# How a nanobody fits a helical face of a DUF982 protein

The starting design is a nanobody that sets all three CDR loops against a mostly helical face of a DUF982 domain-containing protein from Mesorhizobium.

Target sequence: MLWFSPAVTIKAAPGRMRDVNSVEGALEAMRGWPVRPKLRAAYVICAEVFDGTKTVDDARKAFVSAAKEAGAYRDG

Starting nanobody: QVQLQESGGGLVQAGGSLRLSCAASGTGFAILEMGWYRQAPGKEREFVAAIFLGGSTEYADSVKGRFTISRDNAKNTVYLQMNSLKPEDTAVYYCAVEVIDRGTLEMYTYWGQGTQVTVSS

Folding the sequences together gives this model.
């Protein structure tokens, strides 16, 4: 697992929050969101972590941006 | 351009196993989803299985418990382990990959040429 430090808190459902702890978890969460520019960029950056050309922190920051775009980010 | 190379098809007796492979090659893209579809003569192409970049999987009901999809992200290769094969699994199996262009962020789907799987009674 490619662990985030710290985790990212998102809205999982109305009134429900969950922590996303990893690049893999972020990829799963993003599948539920509308495909918009920040989400597309986050997909690329997450893939680049698996290629070894980006860091886990790069993916975490991209995921936070995608979560804000989707209206799912908590405590920005 | 993305090129796909499928392998692993062939003739097998009912109850047998095969493992399909599909390697994606090319530059300038990231692979988001890899999967398998199949088409028997005179029938529409149908979904078999898919695996997303983060590891989550989806299967058609007709193959659950018998087929297992996996991927190697470092090699851009997807595998389909097919167990307990039945004559009704006979089809041309197509690899499909969903990619995103790293420069334009445009998303595309590429299809392989297909590999024949024949399951005899």

Nothing here is measured in a lab; structures and binding outcomes alike are computed. Numbering is sequential along each chain and follows no antibody scheme.

CDR2 covers the target's hydrophobic L27, Y43, A47 and F50 and hydrogen bonds to its E28 and R31. CDR1 also meets target Y43 and R31, while CDR3 follows the helix from target R40 to D51. All substitutions are in the nanobody, and each variant is compared with the reference, the best design up to that point.

## Contacts across the three loops

The first variant is A30W+F52E+I100Q. In the reference, A30 grazes target A47, F52 lies against target L27, R31 and Y43, and I100 rests on target R40 and V44. Predicted affinity falls sharply, and the nanobody cannot be placed reliably. Making two hydrophobic contact residues polar is a plausible cause, though the three effects cannot be separated.

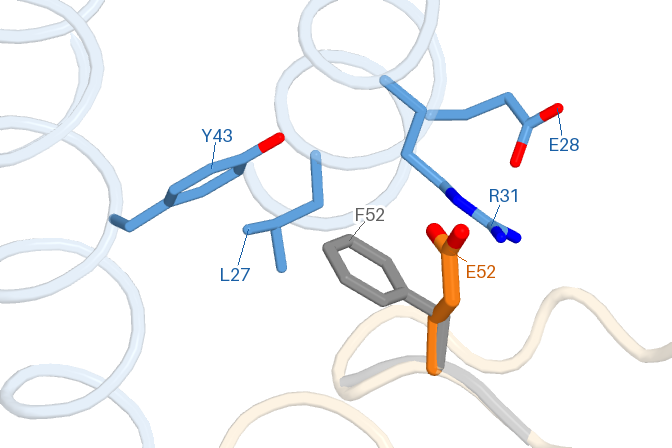
F52E overlaid on the reference pose, with the old side chain gray, the new one orange, and target L27, E28, R31 and Y43 blue. Dashes in these pictures mark polar contacts in a single prediction; a bond that most other predictions lack is treated as absent in the text.

L105M changes a CDR3 leucine that touches target R40 and A41 and has a backbone hydrogen bond to R40. Predicted binding is about the same, so the reference stays. Methionine keeps those contacts and reaches target V44, while binder A30 and I100 pick up target V44 and Y43, respectively. The added contact brings no evident benefit.

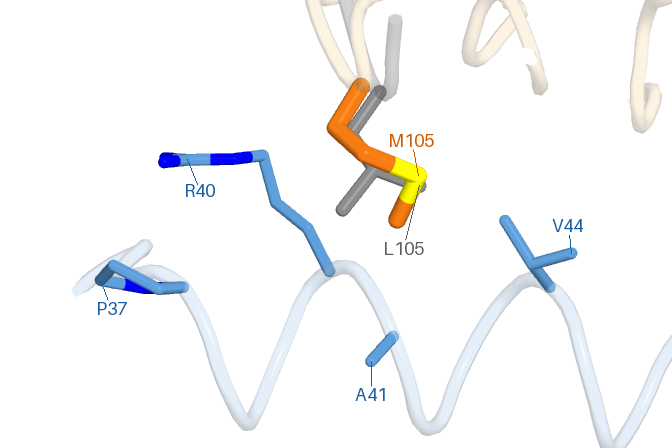
L105M beside target P37, R40, A41 and V44.

In L32I+L53D+R102W, the original L32 touches target Y43, L53 sits against target L27, A47 and F50, and R102 crosses target V44 to form salt bridges with E48 and D51. This is a far poorer predicted binder, with no dependable pose. A charge in the hydrophobic patch and the loss of the salt bridges could each contribute.

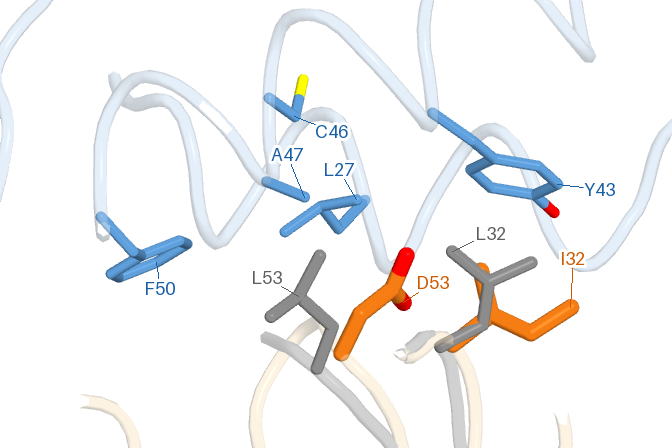
L53D and L32I on the reference pose, near target L27, Y43, A47 and F50.

L53I alone alters the leucine facing target L27, A47 and F50. Predicted affinity rises, and this variant becomes the reference. Isoleucine touches the same residues, and binder G55 and S56 gain backbone hydrogen bonds to target E28. Branching closer to the backbone may settle the loop more favorably while keeping the patch covered.

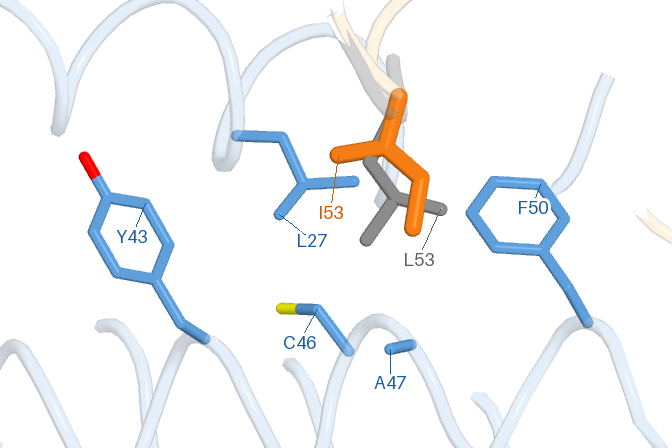
L53I among target L27, Y43, A47 and F50.

G103A adds a methyl group at a CDR3 position with no consistent target contact. Predicted affinity hardly moves, and glycine stays. Alanine makes no lasting contact either, which probably explains the indifference.

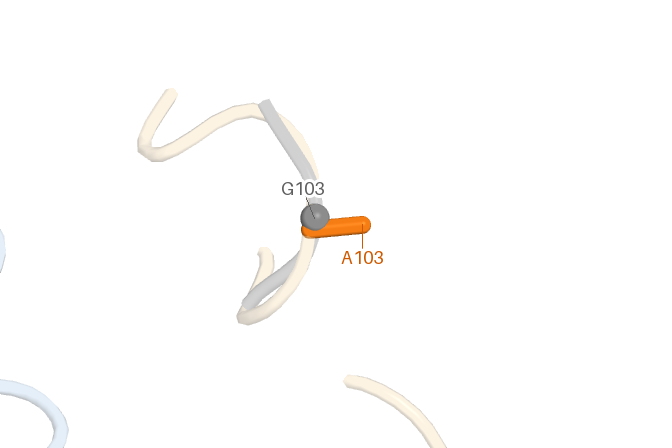
G103A, with no target residue near enough to draw.

## CDR2 and the helix carrying target E24, L27 and E28

G54A replaces a glycine that only brushes target E24, L27 and E28. Predicted binding is essentially unchanged, and the reference keeps G54. Alanine makes fuller contact with all three, and binder F52 trades target Y43 for E28, but the backbone hydrogen bonds from binder G55 and S56 to E28 disappear. The gains and losses may cancel.

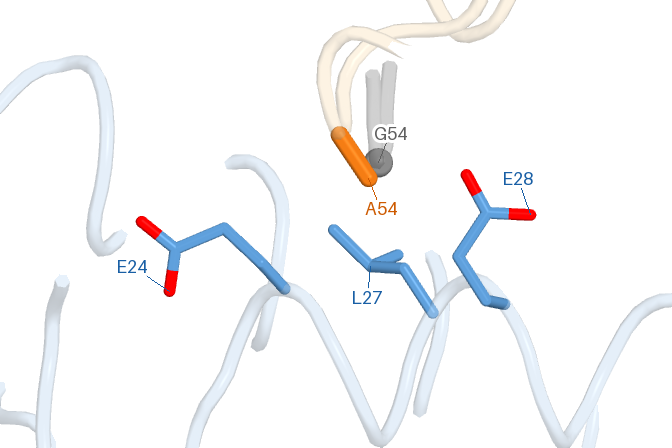
G54A facing target E24, L27 and E28.

G54L puts a larger hydrophobic group at the same lightly touching position. It is predicted to diminish binding greatly, and no reliable complex emerges. Since alanine is tolerated, the likely problem is a lack of room.

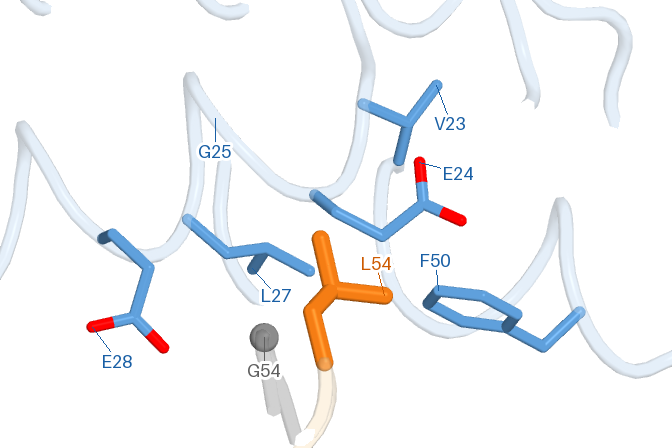
G54L superimposed on the reference pose, with target residues including E24, L27 and E28.

I53F+G54N+S56V changes that glycine together with I53, which contacts target L27, A47 and F50, and S56, which hydrogen bonds to target E28 and R31. Predicted affinity drops steeply, leaving the pose uncertain. Crowding and the missing serine hydroxyl are both reasonable suspects.

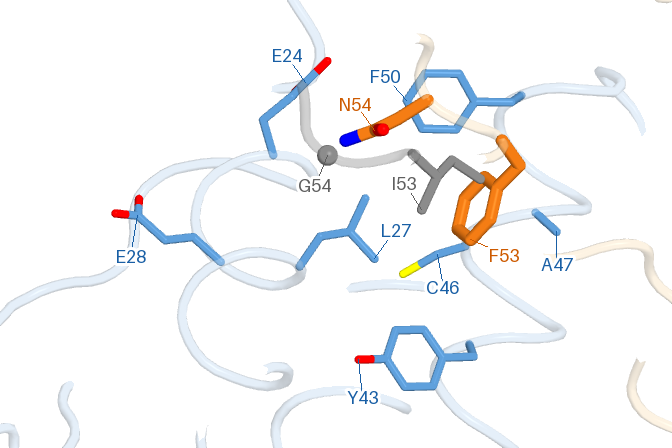
I53F and G54N near target E24, L27, E28, A47 and F50.

G54D places an aspartate where glycine skims target E24, L27 and E28. The result is a much poorer predicted binder without a trustworthy pose. Repulsion from the two glutamates is plausible, although the leucine result suggests that size alone could be enough.

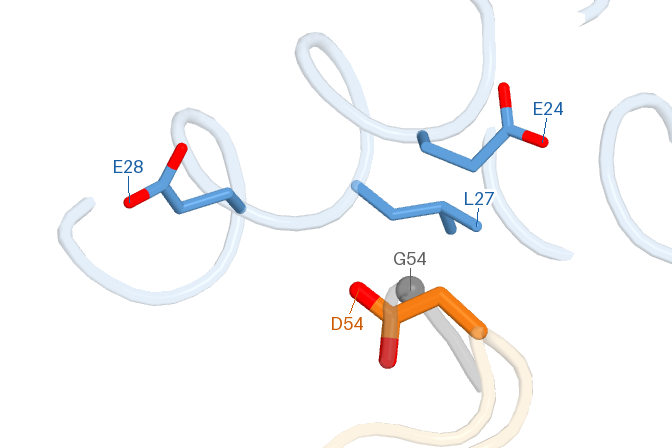
G54D alongside target E24, L27 and E28.

## The central patch and its flanks

F52W+G54A+L105I spans two loops. In the reference, F52 contacts target L27, R31 and Y43, G54 lies lightly against target E24, L27 and E28, and L105 meets target R40 and A41. The combination is predicted to boost binding and becomes the reference, with L53I retained.

W52 stays against target R31 and Y43 and hydrogen bonds to the backbone of L27, using a ring NH that phenylalanine lacks. A54 fits against target E24, L27 and E28. I105 touches target P37 and R40 and keeps the backbone hydrogen bond, and binder M107 also reaches R40. In exchange, binder G55 and S56 lose their backbone bonds to target E28, and S56 loses its bond to R31. Tryptophan is an attractive explanation, but this variant alone cannot assign credit.

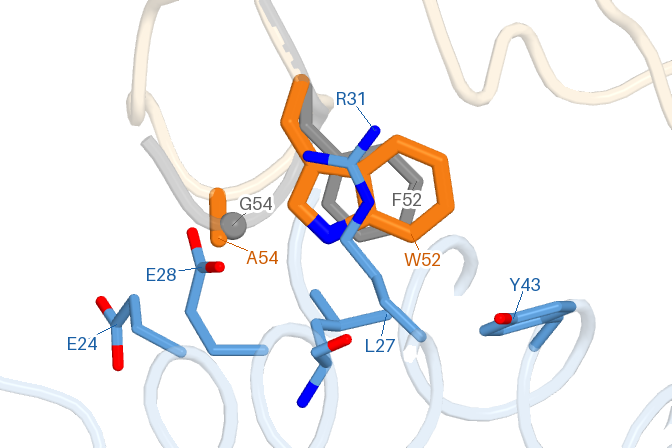
F52W and G54A with target E24, L27, E28, R31 and Y43.

A30R+L32I+R102V alters A30, marginally in contact with target A47; L32, against target Y43; and R102, which lies on target V44 and pairs with E48 and D51. Predicted affinity falls a long way, and no convincing pose is found. Valine cannot form the salt bridges, though either CDR1 substitution may also hurt.

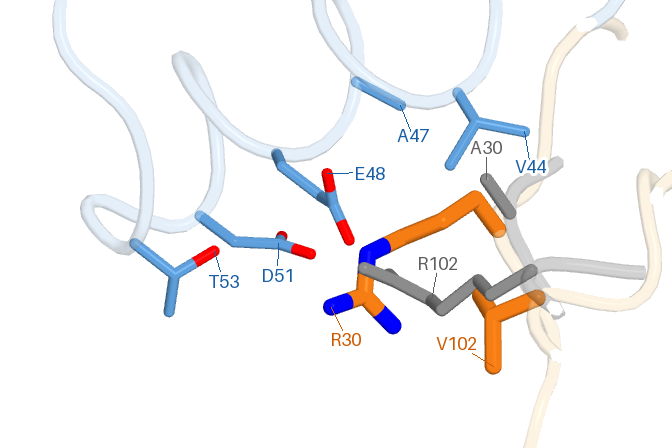
A30R and R102V near target V44, A47, E48 and D51.

Next is L32P+I53V+S56Q, where L32 meets target Y43, I53 covers target L27, A47 and F50, and S56 hydrogen bonds to target E28. It is a far poorer predicted binder whose placement is unresolved. Proline might distort CDR1, valine might underfill the patch, and glutamine might be too long to replace serine.

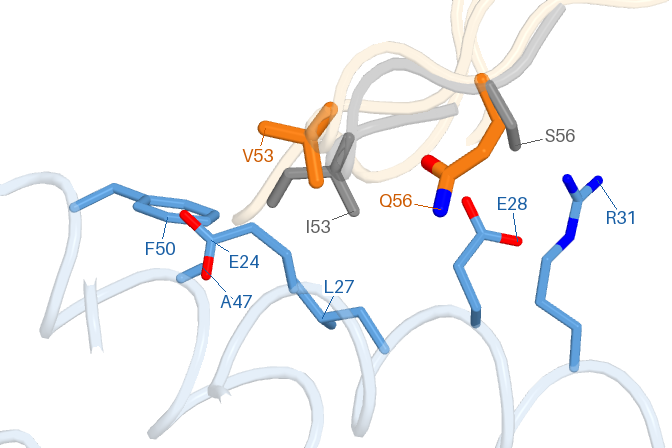
I53V and S56Q laid onto the reference pose, by target L27, E28, R31, A47 and F50.

## CDR3 along target P37 to D51

R102K exchanges the arginine that contacts target V44 and bridges to E48 and D51. Predicted affinity holds about level, and the reference keeps arginine. Lysine retains the V44 contact and the D51 salt bridge but not the one to E48. A long, positively charged side chain seems sufficient here.

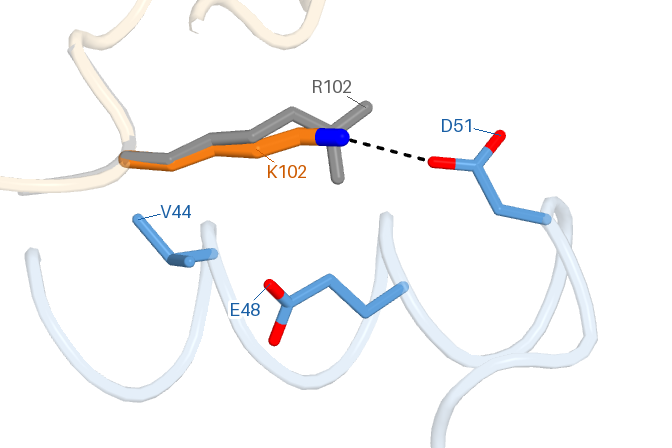
R102K next to target V44, E48 and D51.

I105L restores the starting leucine where isoleucine touches target P37 and R40. There is little change in predicted binding, so I105 stays. Leucine keeps the backbone hydrogen bond and contacts target R40, A41 and V44, while binder E106 gains a salt bridge to R40 and binder M107 loses its contact there.

This variant differs from the earlier G54A variant only at position 52. Each roughly matches its own reference, which points indirectly to F52W as the main source of the predicted gain between those references.

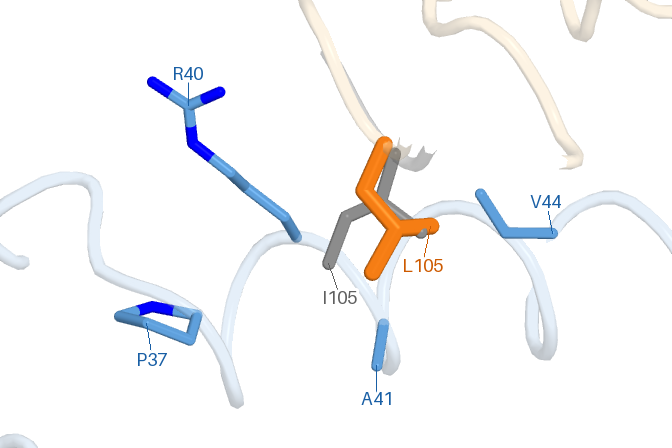
I105L against target P37, R40, A41 and V44.

## Around target Y43, E28 and F50

L32W+S56Y+R102N replaces the leucine on target Y43, the serine bonded to target E28, and the arginine spanning target V44, E48 and D51. These substitutions are predicted to diminish binding severely, and the complex has no reliable arrangement. The bulky rings may not fit, and asparagine removes the positive charge.

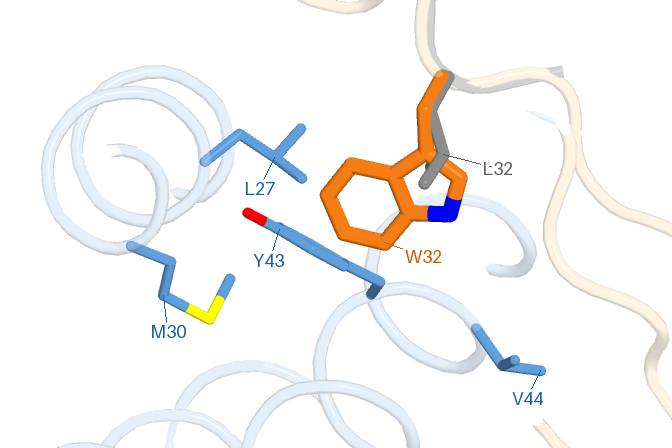
L32W placed on the reference pose, near target L27, M30, Y43 and V44.

A30S+L32P+S56E changes the residues that graze target A47, rest on target Y43 and hydrogen bond to target E28, respectively. Predicted affinity falls heavily, with no credible pose to inspect. Glutamate could repel E28 and proline could disturb CDR1, but neither is tested alone.

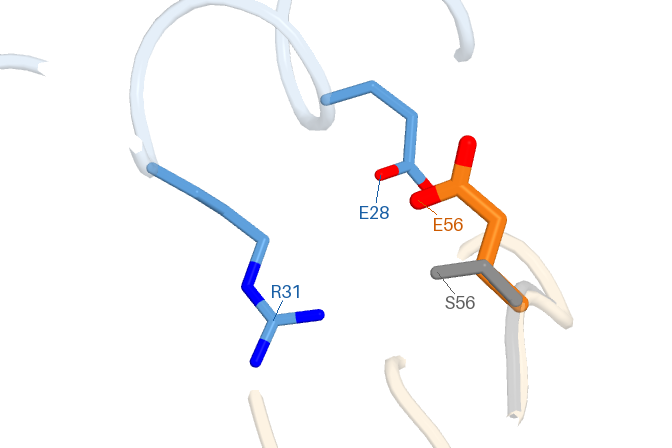
S56E overlaid on the reference pose beside target E28 and R31.

I53Y puts an aromatic ring in place of the isoleucine on target L27, A47 and F50. This single substitution gives a much poorer predicted binder that cannot be positioned with confidence. Since leucine and isoleucine both fit, tyrosine is probably too bulky, and its hydroxyl may be ill suited to the nonpolar surroundings.

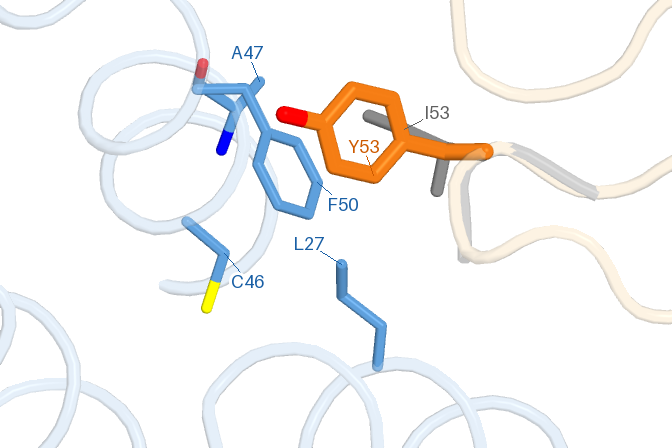
I53Y on the reference pose, with target L27, C46, A47 and F50.

## What the target wants from a binder

The best design overall is F52W+L53I+G54A+L105I. It is a far better predicted binder than the start, although confidence in its modelled interface is only moderate.

Final nanobody: QVQLQESGGGLVQAGGSLRLSCAASGTGFAILEMGWYRQAPGKEREFVAAIWIAGSTEYADSVKGRFTISRDNAKNTVYLQMNSLKPEDTAVYYCAVEVIDRGTIEMYTYWGQGTQVTVSS

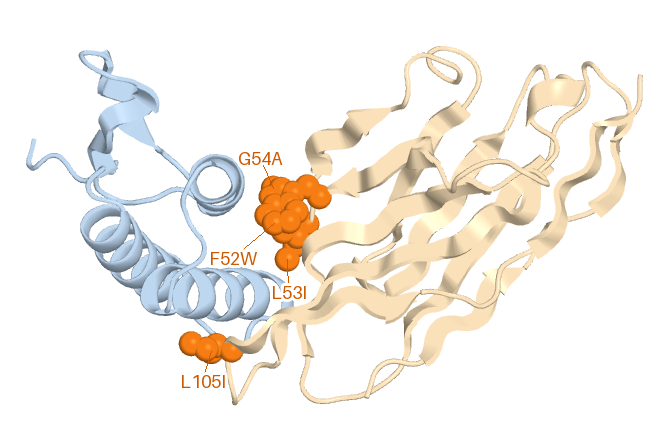
The whole final complex, with the target pale blue, the binder pale orange and the side chains that differ from the start as orange spheres.

The predictions favor a closely fitted CDR2. That means tryptophan at 52, against target R31 and Y43 and hydrogen bonded to the L27 backbone; isoleucine at 53, on target L27, A47 and F50; and alanine or glycine at 54. Around this core, binder L32 touches target Y43, E33 pairs with target R31, and S56 hydrogen bonds to target E28. None of those three is changed alone, so their individual importance is uncertain.

In CDR3, the favored design keeps the hydrophobic I100 on target R40 and V44 and M107 on target R40 and Y43. Position 102 accepts arginine or lysine facing target D51. Leucine, isoleucine and methionine all serve at 105, each preserving the backbone hydrogen bond to target R40.

The clearest things to avoid, according to the predictions, are leucine or aspartate at 54 and tyrosine at 53. The combined variants also argue, less directly, against acidic residues at 52, 53 or 56, replacing L32, and removing the positive charge at 102.